# Editing a nanobody against a DUF5678 domain-containing protein

A tryptophan on a β-strand is the landmark of this site on the DUF5678 domain-containing protein, with aliphatic, aromatic and charged side chains nearby. The binder is a 118-residue nanobody (VHH). All structures and binding effects described here come from computational prediction, not from bench experiments.

Target sequence: MVLQTKTLEERINEDFLWLSKNTPKLQESFQERWVAVVDKKVVGVGDDAKQAYNKAKETCPDKEPLLDFIPKKELLVLIL

Starting nanobody: QVQLVESGGGLVRPGGSLRLSCAASGSISSFDFMGWYRQAPGKQRELVARIFSWGETTYADSVKGRFTISRDNAKNAVYLQMNSLKPEDTAVYYCNAFRGGPTRADYWGQGTQVTVSS

Predicted structure:
Amino acid sequence: MVLQTKTLEERINEDFLWLSKNTPKLQESFQERWVAVVDKKVVGVGDDAKQAYNKAKETCPDKEPLLDFIPKKELLVLIL
Amino acid sequence: QVQLVESGGGLVRPGGSLRLSCAASGSISSFDFMGWYRQAPGKQRELVARIFSWGETTYADSVKGRFTISRDNAKNAVYLQMNSLKPEDTAVYYCNAFRGGPTRADYWGQGTQVTVSS
């Protein structure tokens, strides 16, 4: 008997959508750094993809994280 | 800037093998990971396999033990060896290359059709 709630593919897609919606908040803490996301939480941070991945595997060894780079927060020059 | 072109798709019987190739128009050494995704009619695109710049690989559960991803930086190519093919592997297979950082890039190929039919 196997109970399978989500596939790797489904989890990665959900975390990607979560990351996309939360990028402005994540930029406040992690801009210009790599993050590793598992189950809608940042579980690894690093200066390169490998560091973030390895940190996530220390915390969540049985799950494959979503890796992405958090871009610099851009200020619009003409905002007033 | 970088074009990705997939090849090697085709029609094969269940249990057969195919080898997909992804040729890049430029250097692939700067990408943090490259991979293969697939999309069957009426379904969402799904990850099949990913290879990181440090050599580690990730596979979807449905393909583990049957598919192998590899890369050749000198040839600017990524490969997917597909063995023991099943009808559920029928899909368009897309090559993807991702680089983060200040020069962020997320490139996709146009896809190659794989059909597994008895």

Numbering runs sequentially along each chain rather than following an antibody scheme. Target residues are marked as such, and all others are the nanobody's. Each candidate is made from, and compared with, the best design so far, called the reference.

## G101A

Problem: What does adding a methyl group at position 101 in CDR3 do?

Solution: Computed binding goes up. Gly101 only grazes target Phe69, whereas alanine packs against it, probably adding a little hydrophobic contact. Arg50 also gains a hydrogen bond to the backbone of target Pro65. G101A is kept.

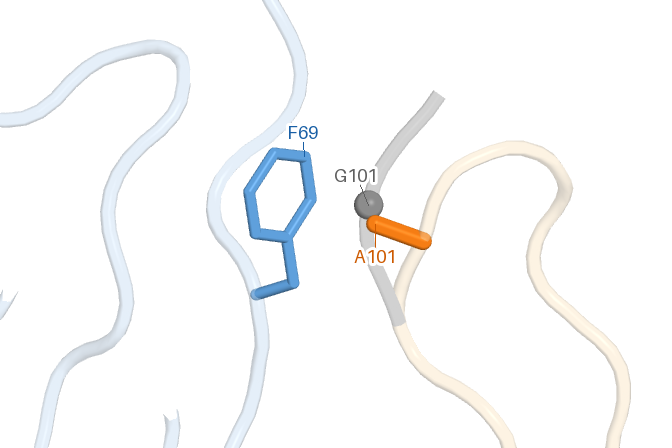
G101A beside target Phe69, with the old side chain gray, the new one orange and target residues blue. Only one of the repeated predictions is pictured each time, with dashes for its possible hydrogen bonds; the text counts only contacts that most of the models share.

## T58I

Problem: How does isoleucine compare with threonine at position 58 in CDR2?

Solution: The edit is expected to enhance affinity. Threonine rests against target Glu64, and isoleucine also reaches target Leu8, a natural hydrophobic partner. Asp61 gains contact with target Thr7 and a hydrogen bond to target Leu8's backbone, while Trp54 meets target Leu67. These gains apparently outweigh Arg50 losing its salt bridge to target Glu64 and its bond to target Pro65. T58I joins the reference.

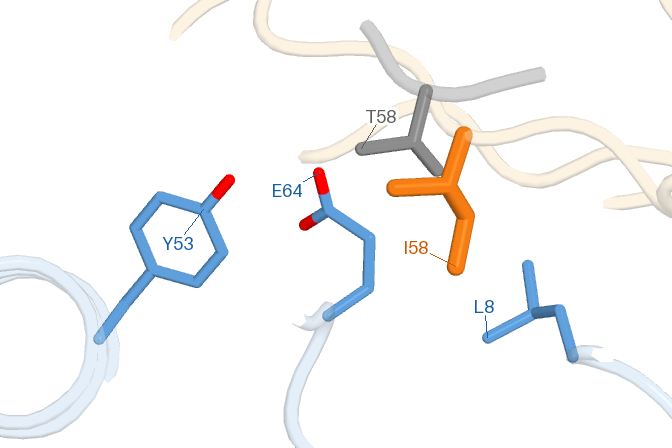
T58I with target Leu8, Tyr53 and Glu64.

## R104H

Problem: Can histidine stand in for Arg104 in CDR3?

Solution: Computed binding goes down. Arginine forms a salt bridge with target Asp68, which the shorter, mostly neutral histidine hardly reaches. Losing that charge pair is the likely cost, although Trp54 and Asp61 also lose some packing. Arg104 stays.

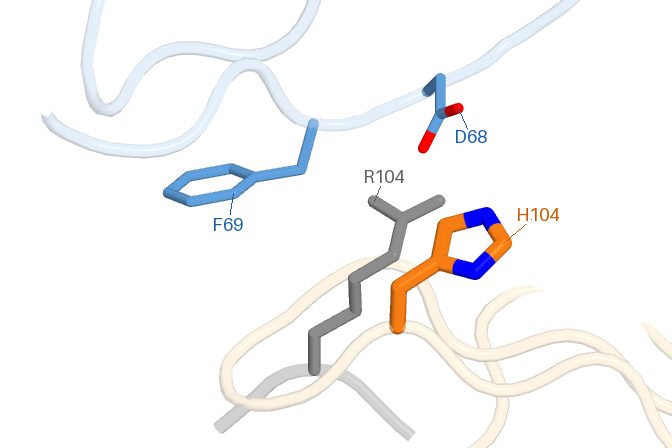
R104H with target Asp68 and Phe69.

## Y59I

Problem: What happens when Tyr59 in CDR2 becomes isoleucine?

Solution: Computed binding rises. Both side chains only brush target Leu8, so the contacts do not explain the gain. The reference now carries Ile58, Ile59 and Ala101.

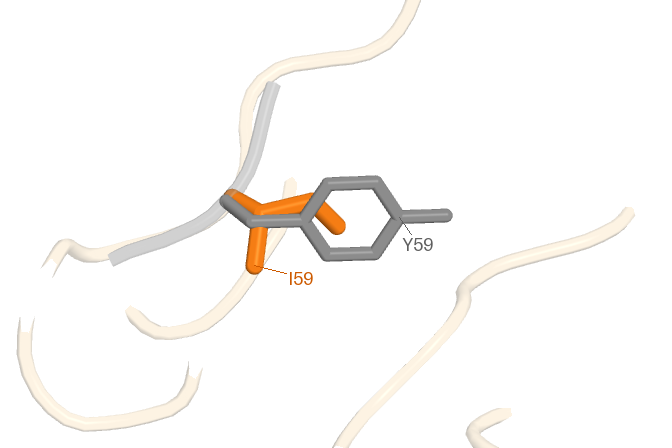
Y59I, with no target residue near enough to be drawn.

## S30G/A101G

Problem: How does the design fare with glycines at position 30 in CDR1 and position 101 in CDR3?

Solution: The pair is expected to reduce affinity sharply. Position 30 has no lasting target contact as either residue, while position 101 gives up its packing against target Phe69. That loss is a plausible cause, but this candidate cannot separate the edits. Neither is kept.

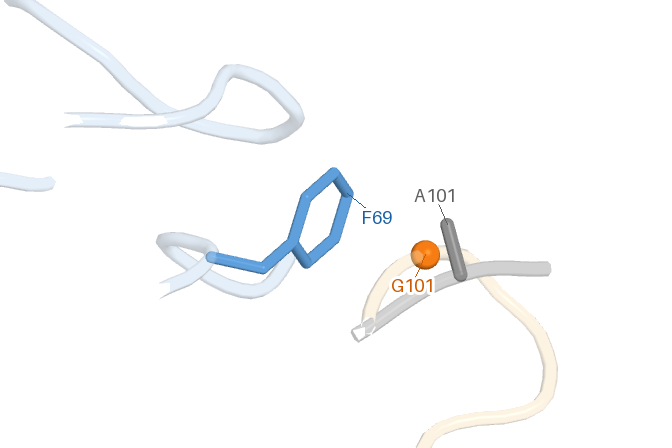
A101G, one edit of the pair, with target Phe69.

## A101G

Problem: What does A101G do on its own?

Solution: Computed binding drops steeply, so S30G is not needed for a large loss. Contact with target Phe69 fades, Gln44 loses a hydrogen bond to target Asn13, and Leu47 leaves target Ile12. Alanine may help both by packing and by restraining the loop, and it is retained.

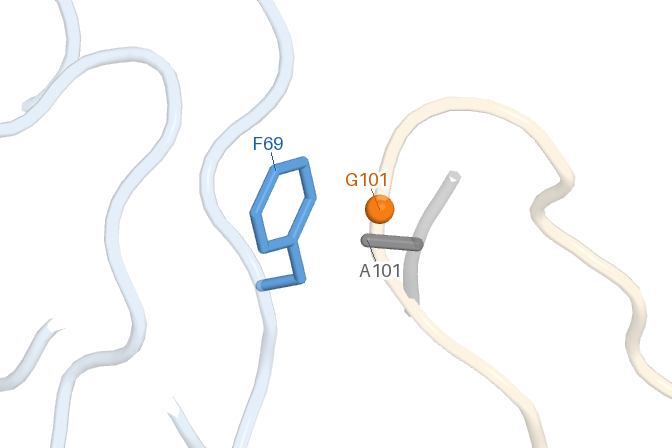
The single edit A101G with target Phe69.

## F52W

Problem: What follows from enlarging Phe52 in CDR2 to tryptophan?

Solution: A large reduction in affinity is expected. Phenylalanine lies against target Tyr53 and Leu67, but tryptophan keeps only the leucine contact, and the nanobody shifts. Framework residues Gln44, Glu46 and Leu47 lose their contacts with target Asn13, Glu9 and Ile12, respectively. The double ring seems to fit poorly, and Phe52 remains.

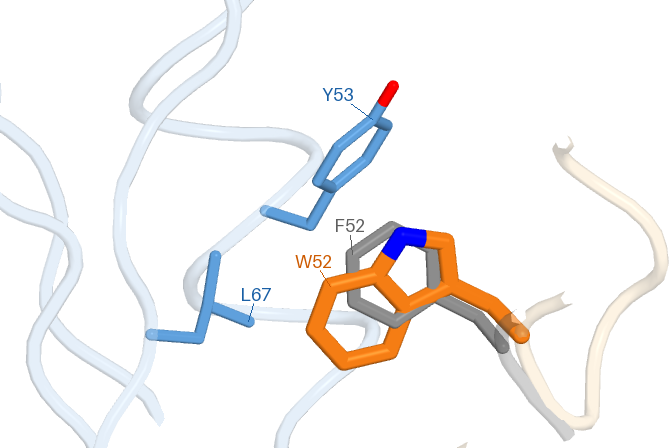
F52W with target Tyr53 and Leu67.

## R104D

Problem: What is the effect of reversing the charge at position 104?

Solution: Computed binding goes far down, and no reliable binding pose emerges. In the reference, arginine pairs with target Asp68 and hydrogen-bonds to the backbone of target Phe69. Aspartate would put like charges together. Taken with the milder histidine result, this suggests a need for a long, positive side chain. The edit is dropped.

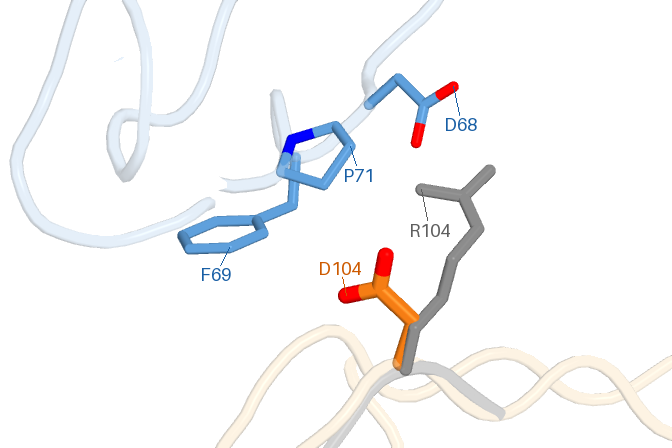
R104D laid onto the earlier design's pose, with target Asp68, Phe69 and Pro71.

## G100A

Problem: What does a methyl group do at position 100 in CDR3?

Solution: It is expected to reduce affinity greatly. Gly100 lightly touches target Trp34 and Phe69, and with alanine the nanobody cannot be placed with confidence. The loop may need glycine's small size or its backbone freedom. The reference is unchanged.

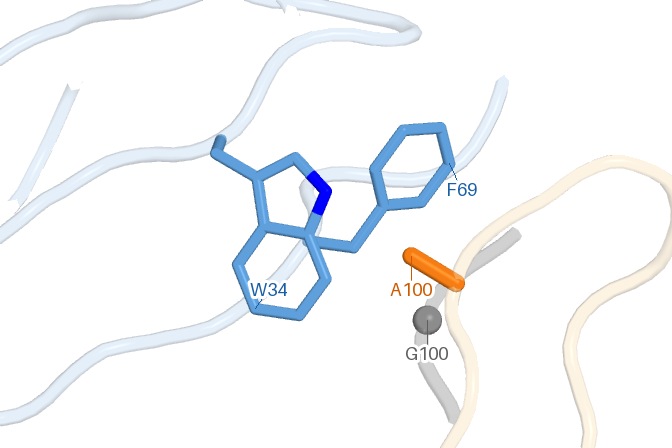
G100A with target Trp34 and Phe69.

## D32N/W54F

Problem: How do asparagine at position 32 in CDR1 and phenylalanine at position 54 in CDR2 perform together?

Solution: Computed binding falls heavily, leaving no dependable pose. In the reference, Asp32 sits against target Trp34 and Ala49, while Trp54 covers target Ala49, Lys50, Tyr53 and Leu67. One edit removes a charge and the other shrinks a broad aromatic surface. Either could be responsible, and both are discarded.

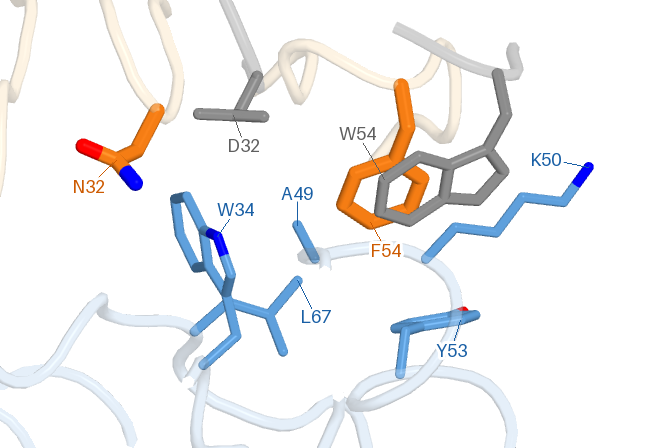
D32N/W54F with target Trp34, Ala49, Lys50, Tyr53 and Leu67.

## F52Y

Problem: What changes when Phe52 gains a hydroxyl group?

Solution: Computed binding goes down a long way. Tyrosine still lies against target Tyr53 and Leu67, but Gln44 and Glu46 lose their contacts with target Asn13 and Glu9. As with tryptophan, a larger, more polar ring may disturb how the framework sits. Phenylalanine is kept.

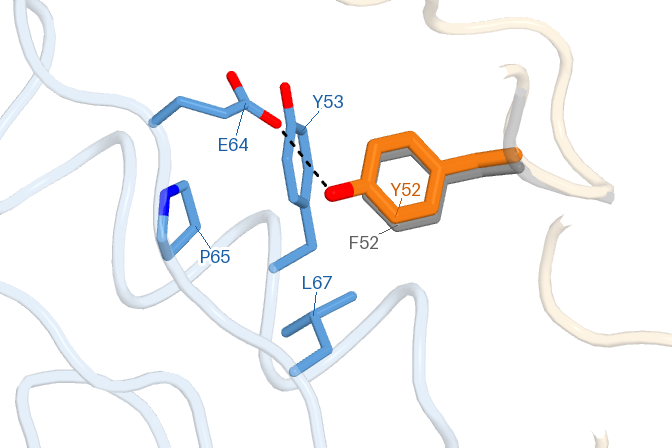
F52Y with target Tyr53, Glu64, Pro65 and Leu67.

## F98Y

Problem: How does tyrosine compare with Phe98 in CDR3?

Solution: The swap is expected to reduce affinity substantially. The ring stays against target Trp34, and tyrosine adds hydrogen bonds to target Asp68 and the backbone of target Phe69. These contacts do not account for the loss, though burying a hydroxyl can cost more than its bonds return. Phe98 stays.

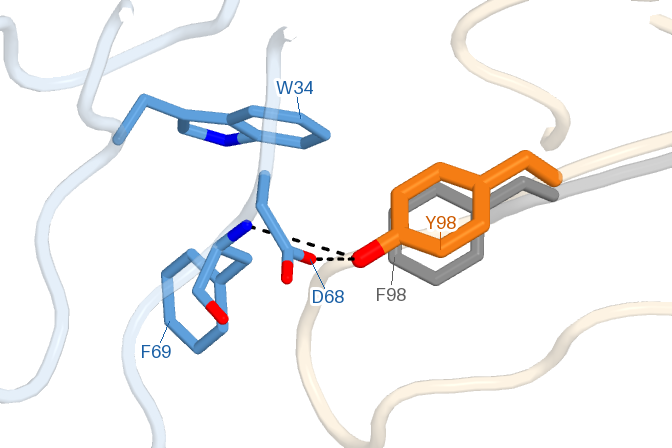
F98Y with target Trp34, Asp68 and Phe69.

## G100I

Problem: What does a branched hydrophobic side chain do at position 100?

Solution: Computed binding declines sharply. Unlike glycine, isoleucine presses against target Trp34, Leu67 and Asp68, but the pose moves. Ala101 now meets target Trp34, Asp32 loses target Trp34 and Ala49, and Gln44 loses its bond to target Asn13. The new packing seems to displace a better arrangement, and the edit is not adopted.

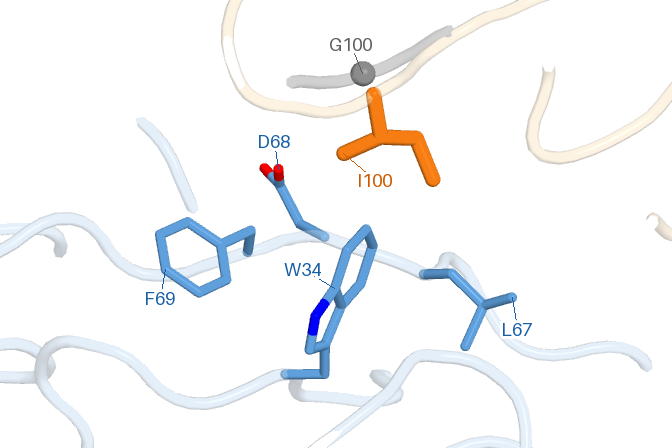
G100I with target Trp34, Leu67, Asp68 and Phe69, the old binder laid onto the new pose.

## G100P

Problem: What about proline at position 100?

Solution: Expected affinity is greatly reduced. Glycine's light touch on target Trp34 and Phe69 gives way to a complex with no trustworthy pose. Alanine, isoleucine and proline all add bulk and restrict the backbone, and either effect could explain their shared outcome. Gly100 remains.

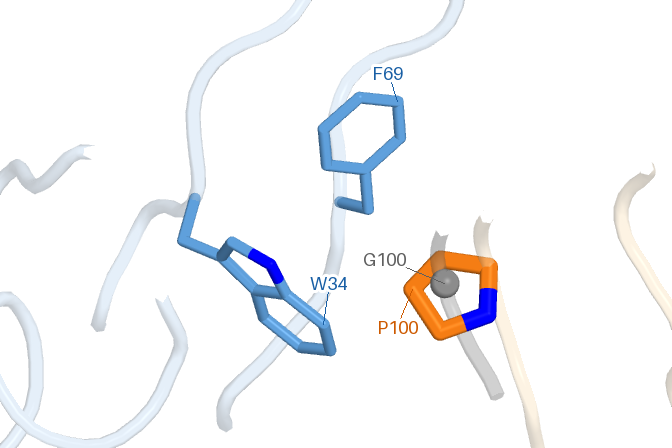
G100P with target Trp34 and Phe69.

## D32E

Problem: What results from lengthening Asp32 by one carbon?

Solution: Computed binding goes down steeply. Glutamate retains the charge and the packing against target Trp34 and Ala49, yet Gln44, Leu47 and Asp61 lose their contacts with target Asn13, Ile12 and Thr7, respectively. The extra length may unsettle the fit farther away. Asp32 is retained.

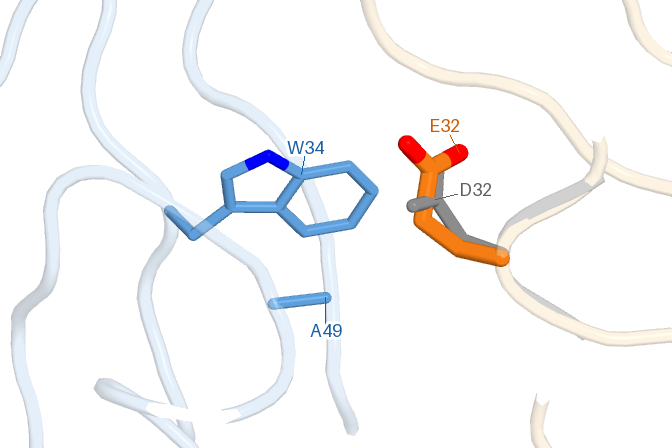
D32E with target Trp34 and Ala49.

## I58S

Problem: How does the design respond to serine at position 58?

Solution: The edit is expected to reduce affinity by a wide margin. Serine hydrogen-bonds to target Glu64 but lacks isoleucine's contact with target Leu8. Asp61 also loses its hold on target Thr7 and Leu8, and Leu47 leaves target Ile12. Serine is probably too small to support this patch, and the reference stands.

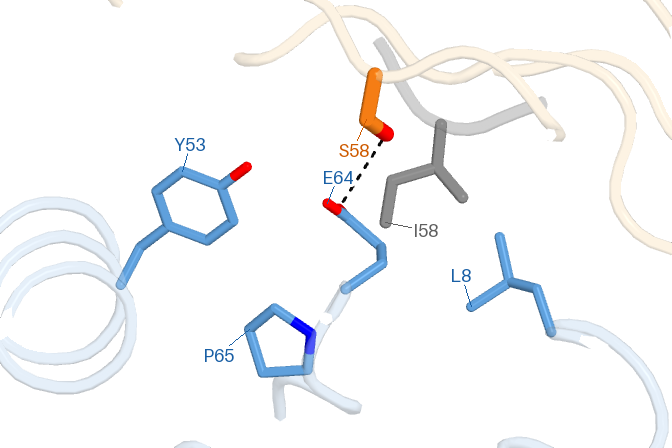
I58S with target Leu8, Tyr53, Glu64 and Pro65.

## I58T/A105G

Problem: What happens with threonine back at position 58 and glycine at position 105 in CDR3?

Solution: Computed binding goes up. Threonine now keeps isoleucine's packing against target Leu8 and Glu64 while hydrogen-bonding to the glutamate. Arg50 regains its bonds to target Glu64 and Pro65, and Phe98 meets target Asp68. Meanwhile Phe52 loses target Leu67, and Ala101 no longer packs against target Phe69.

Position 105 has no stable target contact before or after, but could affect the loop's shape. Since T58I helped earlier, the best residue at 58 may depend on the rest of the design. Neither edit can be credited alone, and both enter the reference.

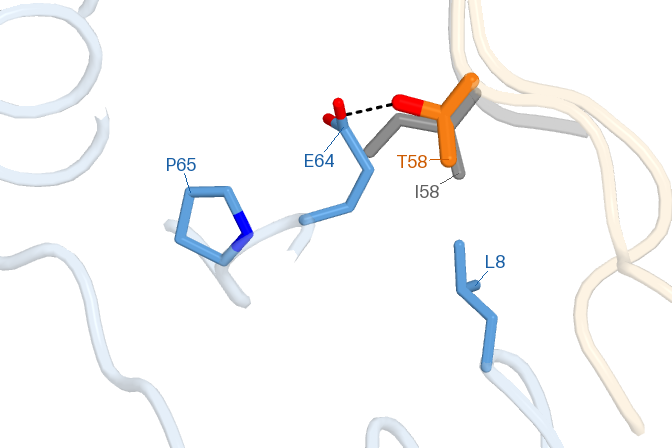
I58T with target Leu8, Glu64 and Pro65.

## D32A

Problem: What comes of trimming Asp32 to alanine?

Solution: A major reduction in affinity is expected. Alanine keeps aspartate's contact with target Trp34 but misses target Ala49. Although Phe52 regains target Leu67, Thr58 loses target Leu8, and Asp61 loses packing against target Thr7 and Leu8. With glutamate also disfavored, aspartate's particular size and polarity appear to matter. The edit is dropped.

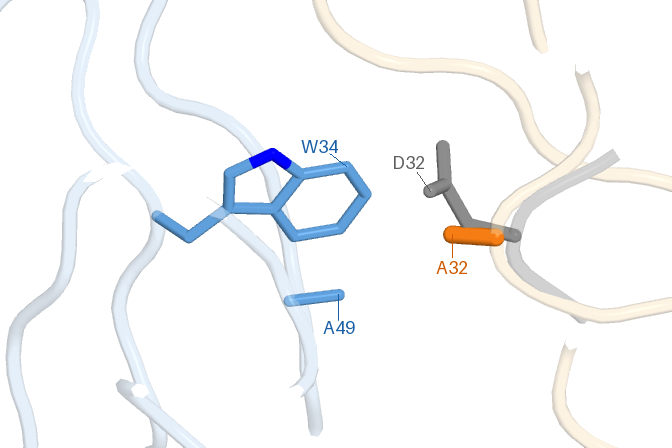
D32A with target Trp34 and Ala49.

## The best design

The I58T/A105G candidate is best overall. It differs from the start by Y59I/G101A/A105G, with position 58 back at threonine. Its computed binding is far higher than the start's, and its interface is predicted with confidence.

Final sequence: QVQLVESGGGLVRPGGSLRLSCAASGSISSFDFMGWYRQAPGKQRELVARIFSWGETTIADSVKGRFTISRDNAKNAVYLQMNSLKPEDTAVYYCNAFRGAPTRGDYWGQGTQVTVSS

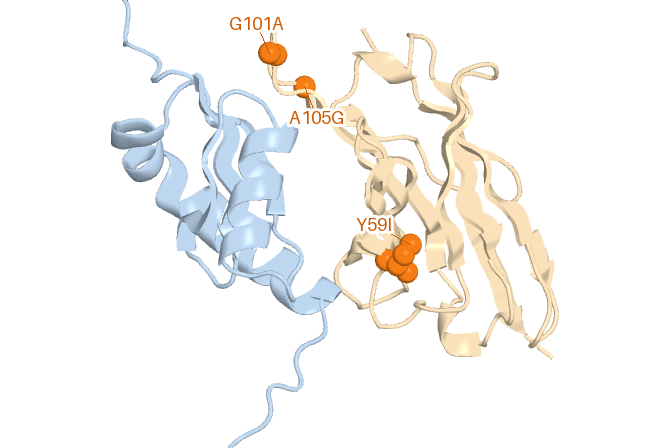
The final complex, with the target pale blue, the binder pale orange and side chains that differ from the start as orange spheres.

## What this target wants from a binder

The predictions favor a closely fitted aromatic surface: Phe98 against target Trp34 and Phe69, Phe52 against target Tyr53, and Trp54 across target Ala49, Lys50 and Tyr53, though Trp54 is never edited alone. Beside target Trp34, they prefer aspartate at 32 and glycine at 100. Alanine is favored at 101 and isoleucine at 59, for reasons the final contacts leave unclear.

The target's acidic residues suit long, positive partners, with Arg104 at target Asp68 and Arg50 at target Glu64. Position 58 appears to need a branched side chain able to reach target Leu8, either isoleucine or, in the design with Gly105, threonine. Framework residues 60 to 62 add packing and hydrogen bonds along target Thr7, Leu8 and Glu9.

The predictions argue against tyrosine at 52 or 98, tryptophan at 52, a side chain at 100, glycine at 101, serine at 58, resizing Asp32, and removing or reversing the charge at 104. An added contact can accompany a large loss in computed binding, so each edit is best judged across the whole interface.